# Redesigning a minibinder against EthD

Our target is the ethyl tert-butyl ether degradation protein EthD.

Here is its sequence: MIKVSVLYPNKAGVRFDLSYYCNEHMEIVRECLGAACKGIAVDAAISSDPLQPYCAIGHLFFDSVEVFQQAFAPHAERIMGDLPNFTDSQPLVQISDVLMAP

And here is the minibinder we start from: SAELVRRYRALARRVVAEYYSEELLRLAERFYEAAERAKDPEEAEEAAGNVFVLLFLGRQNRAVAEVIRKEIEKIKNPELKKLAEEIYEKVLSE

Predicted complex (target, then binder):
Amino acid sequence: MIKVSVLYPNKAGVRFDLSYYCNEHMEIVRECLGAACKGIAVDAAISSDPLQPYCAIGHLFFDSVEVFQQAFAPHAERIMGDLPNFTDSQPLVQISDVLMAP
Amino acid sequence: SAELVRRYRALARRVVAEYYSEELLRLAERFYEAAERAKDPEEAEEAAGNVFVLLFLGRQNRAVAEVIRKEIEKIKNPELKKLAEEIYEKVLSE
């Protein structure tokens, strides 16, 4: 199992609409990716601490990188095209092996 | 359709322009222009999406780049294939 982590930097003046991200953007993601996406998790910085490196982090779970790429590529425009509706930030993306989870 | 290809072209300009050289960005423009005029719209749309993901994720995610390389090998249109191969090599070298 792999995890695609989408990290939104906590830069001064960044706009990030957590309600839209959780309730609207992730519904687009579910609709586009369907059964290929095995789960979604979203983290927000615990406090208004300006030293936190990311204001939000989205996690998407897949069986493999191949499953992710095949599911994402046909819908990448719709998913990434939605970003301006909740943020003016450009995310960083890390793809990781899930070695242990709760 | 040519509309989806044009959307990928615009998205690539917005998302990846900061990360790549002018040479690679011009190469990407040539690819999307060729895809917009390609005779097989389904192949062109698939190639446009794969090249976008390559540009967005492939530099920092070699596993993604490798899956996309296999998709590039399947491209039948010789102009699209050649441009996509050049983009692949540039992404990995930058």

Every structure and binding effect you are about to meet is computed, and none is measured.

## N61W

We begin in a binder loop. Carrying N61W, the binder is predicted to attach to the target far less firmly. The original asparagine rests against target I95, while the tryptophan variant cannot be placed on the target with any certainty. Perhaps the large ring does not fit, but we have no contacts to check. The starting design remains the running best.

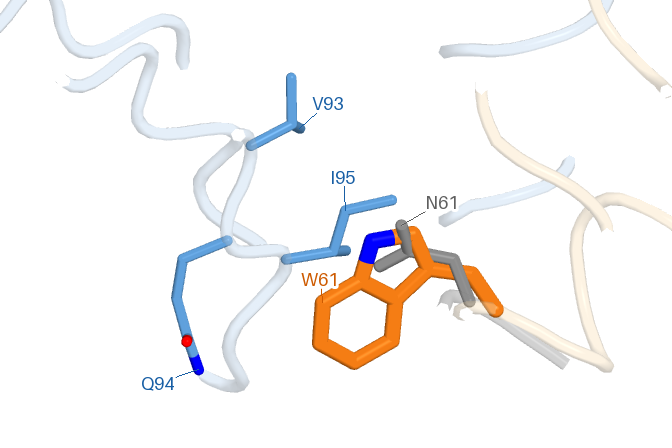
N61W beside target V93, Q94 and I95, with the old side chain in gray, the new one in orange and target residues in blue. Throughout, dashed lines are the polar contacts of just the one model drawn; the text goes by what most predictions agree on, which may be fewer bonds.

## I72V

As a variant of the running best, I72V is predicted to be about as effective a binder. Neither isoleucine nor valine makes lasting contact with the target from this spot in binder helix 4, which probably explains why losing a carbon matters so little. We keep I72.

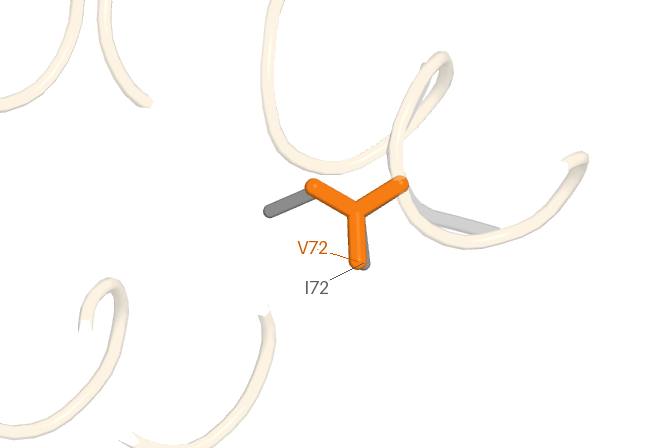
I72V, with no target residue near enough to be drawn.

## N61V

Back to the loop. The N61V variant's affinity is estimated to be lower than that of the running best. Valine still leans on target I95, and binder Y8 even gains a hydrogen bond to the backbone of target E77, so the contacts don't explain the loss. Asparagine adopts backbone shapes that branched valine finds awkward, and the loop may need one. N61 stays.

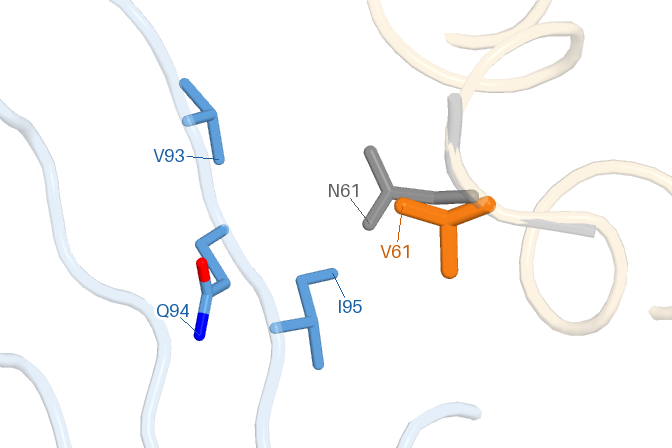
N61V beside target V93, Q94 and I95.

## G49A

Now to binder helix 3, and the predicted status of G49A: affinity improved over the running best. Glycine only grazes target A73, and so does alanine, so we see no new contact to credit. Alanine does favor a helix more than glycine does, and it may steady this part of the binding face. We carry G49A forward.

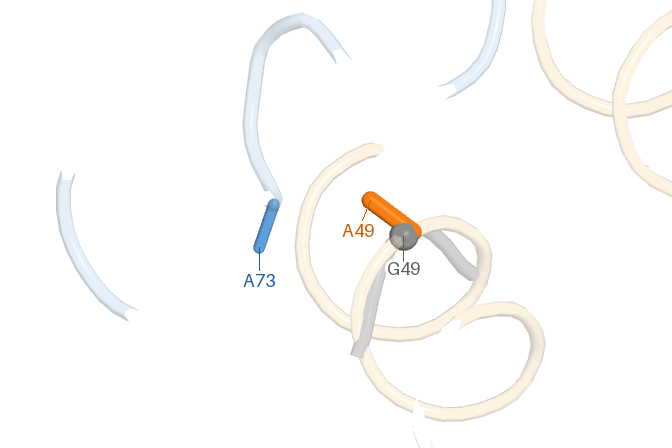
G49A next to target A73.

## V67L

The binder bearing V67L is expected to stick to the target better than the running best. From binder helix 4, valine lies against target E66 and Q69. Leucine keeps those neighbors and reaches target V65 as well. That meeting of nonpolar side chains plausibly accounts for the gain, which comes even though binder Y8 loses its hydrogen bond to the backbone of target A73. V67L joins G49A in the running best.

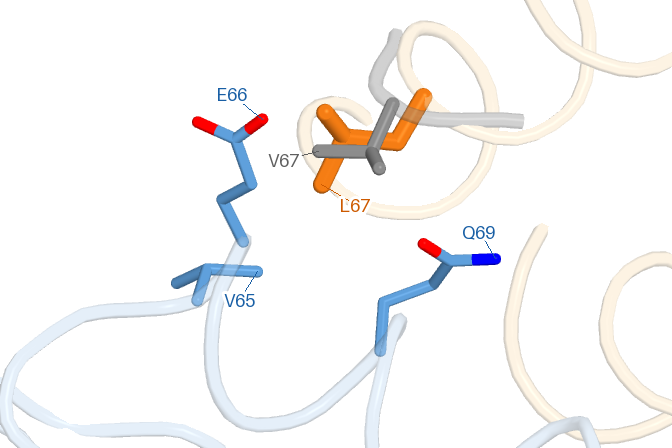
V67L with target V65, E66 and Q69.

## L67H

Let's stay at this position. There is reason to expect that L67H makes binding weaker. Histidine keeps target Q69 but gives up leucine's contacts with V65 and E66. Elsewhere, binder I68 parts from target Q69, and binder R14 from target P84. A flat, polar ring seems a poor substitute for a flexible hydrocarbon here, and we keep leucine.

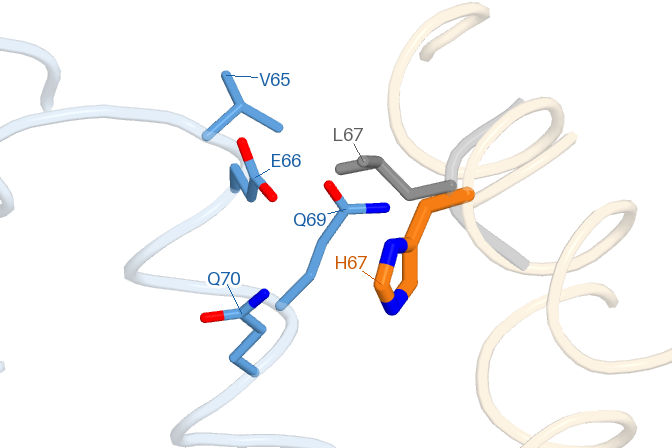
L67H with target V65, E66, Q69 and Q70.

## L67Y

What about a larger ring? Carrying L67Y, the binder is predicted to attach far less firmly. Tyrosine, too, touches target Q69 while letting go of V65 and E66. The neighboring contacts shift, with binder V64 meeting target Q69 as binder I68 leaves it. So extra size does not stand in for leucine, and shape is probably what matters. L67 stays.

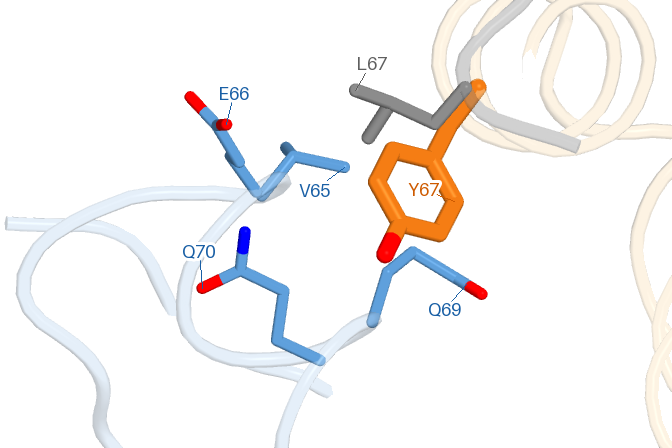
L67Y with target V65, E66, Q69 and Q70.

## R7I

This step takes us to binder helix 1. As a variant of the running best, R7I is computed to be a much weaker binder. Arginine lies along target E77, putting a positive side chain beside a negative one. With isoleucine, no reliable bound arrangement emerges. We can only infer that a short, greasy side chain is a poor partner for the glutamate. We keep R7.

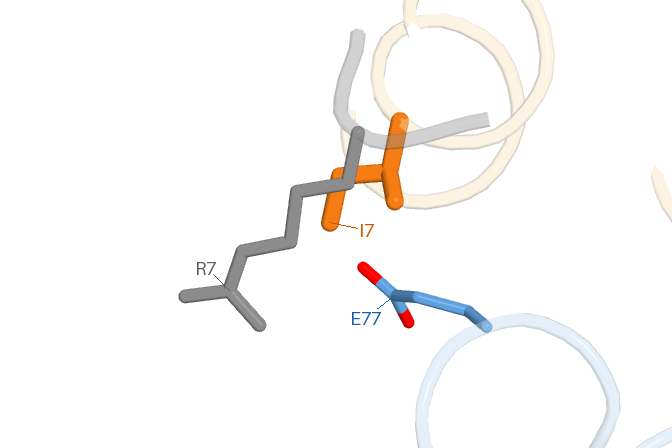
R7I next to target E77.

## I68H

Returning to binder helix 4, the I68H variant's affinity is estimated to be lower than that of the running best. Histidine preserves isoleucine's contact with target Q69 and adds a hydrogen bond to it. Binder E18 gains a salt bridge to target K11 and a contact with target Q90, and binder Y19 hydrogen bonds to that glutamine's backbone, while binder R14 loses target P84.

These contacts hardly explain a loss. One possibility is that pulling histidine out of water costs more than its hydrogen bond repays. I68 stays.

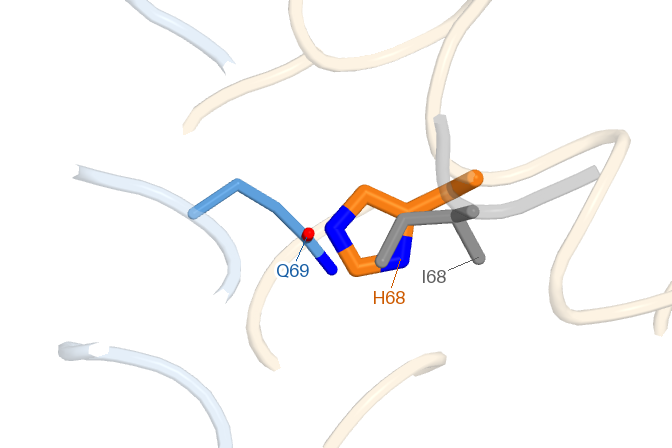
I68H next to target Q69.

## L67A

The binder bearing L67A is expected to stick worse than the running best. Alanine still touches target Q69, but no longer reaches V65 or E66. Notice that a small side chain and both rings have now lost the same contacts, which suggests that leucine's value lies in spanning this stretch of the target helix. We keep it.

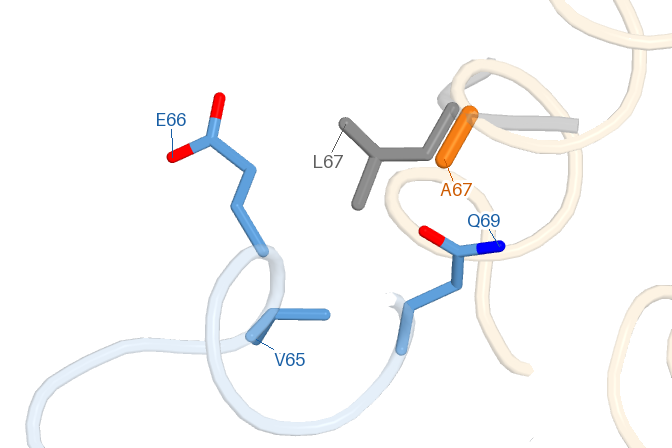
L67A with target V65, E66 and Q69.

## F52Y

In binder helix 3, here is the predicted status of F52Y: affinity improved over the running best. Tyrosine sits against target A76 and M80 just as phenylalanine does, and binder R14 loses its contact with target P84. The contacts leave the gain unexplained, since the new hydroxyl shows no hydrogen bond to the target. It may suit a partly exposed edge while the ring covers the nonpolar patch. F52Y joins G49A and V67L.

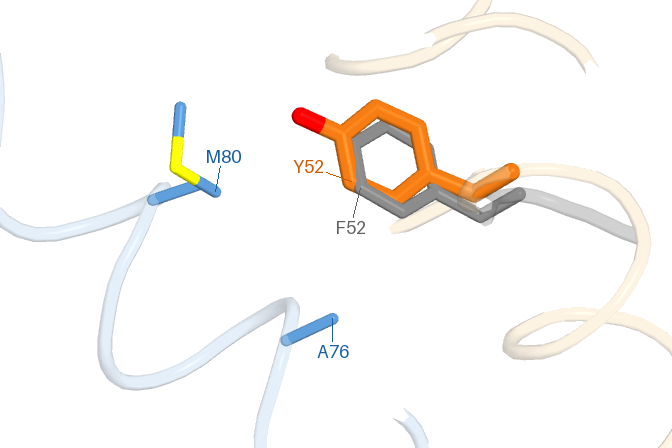
F52Y with target A76 and M80.

## N50H

There is reason to expect that N50H makes binding neither much stronger nor much weaker. In the starting design, this asparagine in binder helix 3 hydrogen bonds to target Q69, but in the running best it only brushes Q69 and A73. Histidine does likewise, so little appears to be at stake. We keep N50.

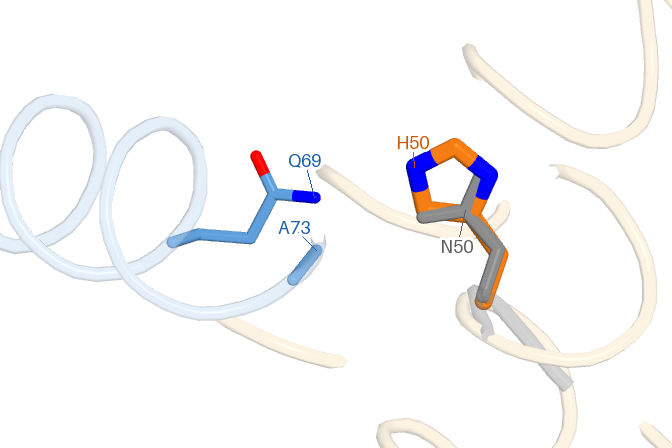
N50H with target Q69 and A73.

## V64W

Carrying V64W in helix 4, the binder is predicted to attach far less firmly. Valine scarcely reaches target V65 and I95, whereas tryptophan presses against target V65, F68, Q69 and I95. Binder E18 also gains a salt bridge to target K11, binder Y19 a hydrogen bond to the backbone of target Q90, and binder F56 a contact with target F72.

None of that accounts for the loss. The bulky ring may wedge into too small a space and strain the fit. V64 stays.

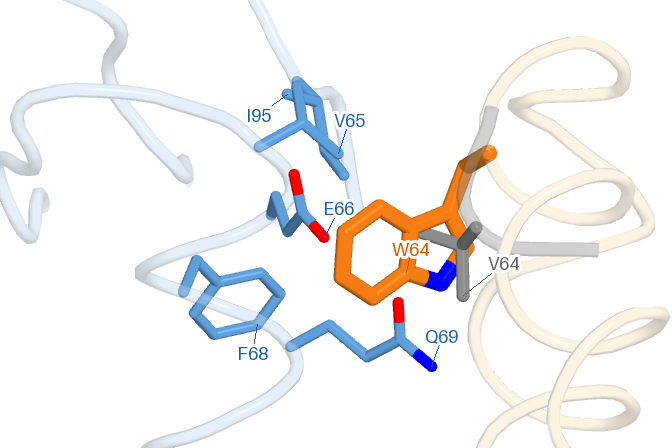
V64W among target V65, E66, F68, Q69 and I95.

## A63S

As a variant of the running best, A63S is modelled to be about equally effective. In binder helix 4, alanine rests on target V65, while the more polar serine only skims it. Loosening this small contact apparently costs little, but nothing is gained, and we keep A63.

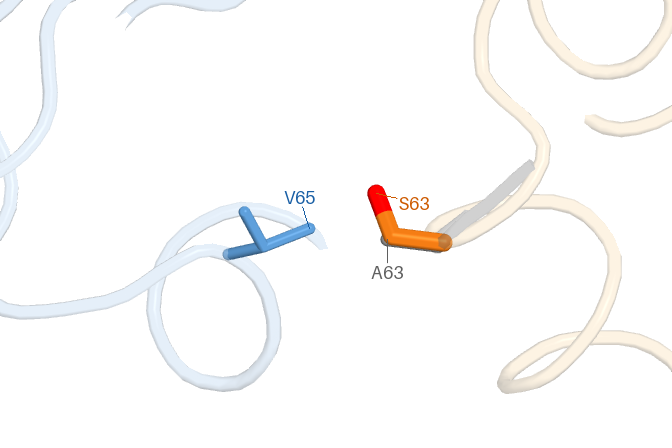
A63S next to target V65.

## V64I

The V64I variant's affinity is estimated to be close to that of the running best. Where valine just brushes target V65 and I95, isoleucine settles against V65, F68, Q69 and I95. Those are the very residues tryptophan touches, with a very different result. There seems to be room for one more carbon, but added contact alone brings no predicted benefit. We keep V64.

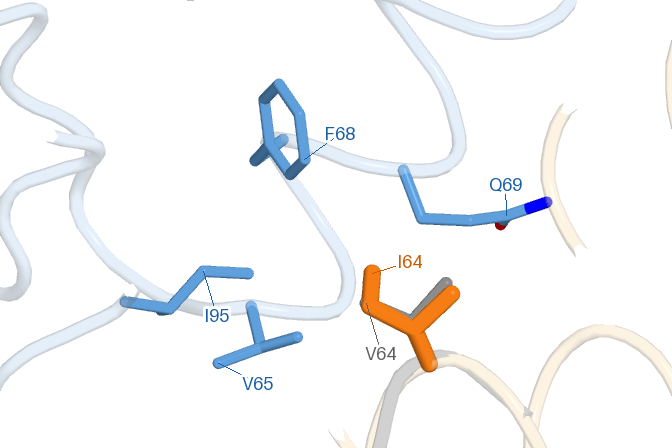
V64I among target V65, F68, Q69 and I95.

## Y19F

Over in binder helix 1, the predicted status of Y19F: affinity retained from the running best. Either ring lies against target Q90 and L92, so the hydroxyl looks dispensable. Binder E18 gains a salt bridge to target K11, and binder F56 picks up target F72 and P91, with no evident net effect. Y19 stays.

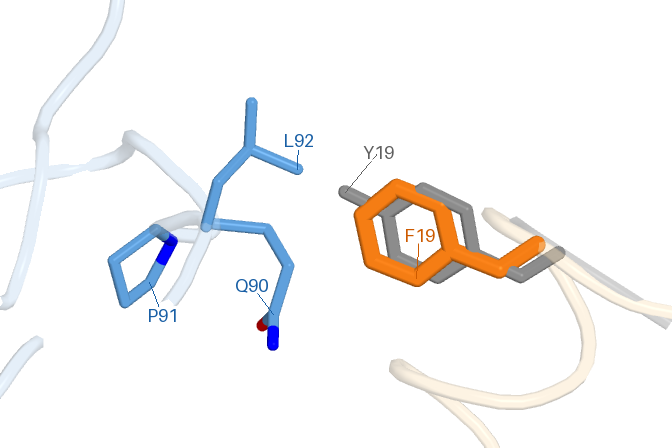
Y19F with target Q90, P91 and L92.

## R7K

The binder bearing R7K is expected to stick about as well as the running best. Lysine takes over arginine's contact with target E77. Set this step beside R7I, and the likely lesson is that the position wants a long, flexible, positive side chain, though we cannot separate length from charge. We keep R7.

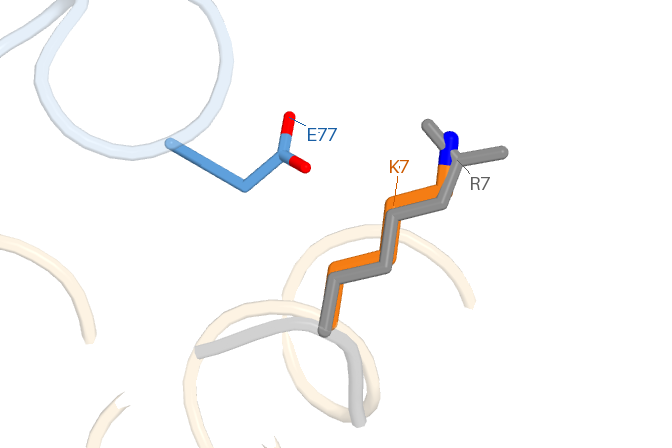
R7K next to target E77.

## Q60V

There is reason to expect that Q60V makes binding much weaker. Glutamine and valine both make only glancing contact with target V93, so the interface offers no explanation. This position shares a binder loop with N61, where valine also fares poorly, and a branch so close to the backbone may disturb the loop's shape. Q60 stays.

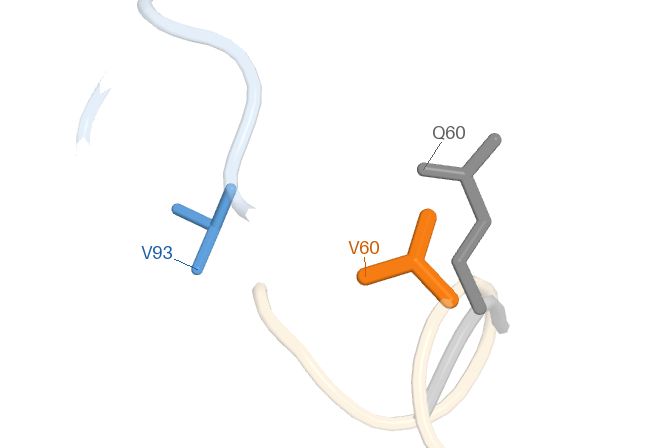
Q60V next to target V93.

## G49A, V67L and F52Y together

Our best design overall carries these three changes. It is predicted to bind far better than the starting design, and its interface is modelled with confidence.

Here is its sequence: SAELVRRYRALARRVVAEYYSEELLRLAERFYEAAERAKDPEEAEEAAANVYVLLFLGRQNRAVAELIRKEIEKIKNPELKKLAEEIYEKVLSE

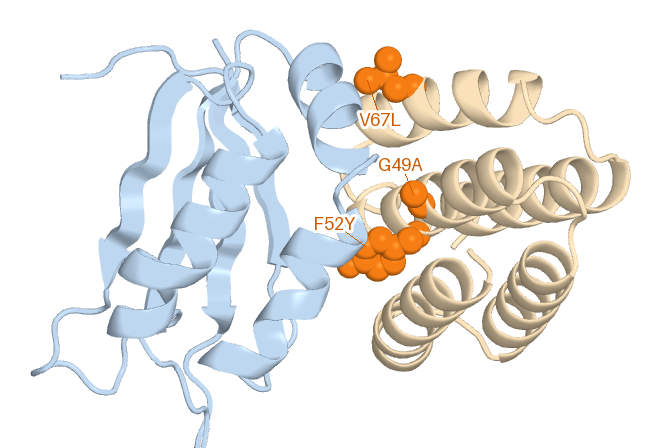
The whole final complex, with the target in pale blue, the binder in pale orange and the side chains from G49A, V67L and F52Y as orange spheres.

So what does EthD want from a binder? The predictions favor a largely nonpolar center on binder helix 3. There, Y52 covers target A76 and M80, V53 meets target F72 and A73, F56 meets target M80 and V93, and L57 meets target F68 and V93. Of these binder positions only 52 is varied, and tyrosine is preferred to phenylalanine. Nearby, alanine is preferred to glycine at 49.

Around that center, the predictions favor leucine at binder position 67, spanning target V65, E66 and Q69, and isoleucine over histidine at binder position 68. They accept arginine or lysine at 7, beside target E77, and tyrosine or phenylalanine at 19, against target Q90 and L92. A small residue serves at 63, and valine or isoleucine at 64. The binder loop does best keeping Q60 and N61.

As for what to avoid in the binder, the predictions disfavor valine at 60 or 61, tryptophan at 61 or 64, isoleucine at 7, and histidine, tyrosine or alanine at 67. They appear to reward a side chain that fits its place, and touching more of the target is no guarantee of that.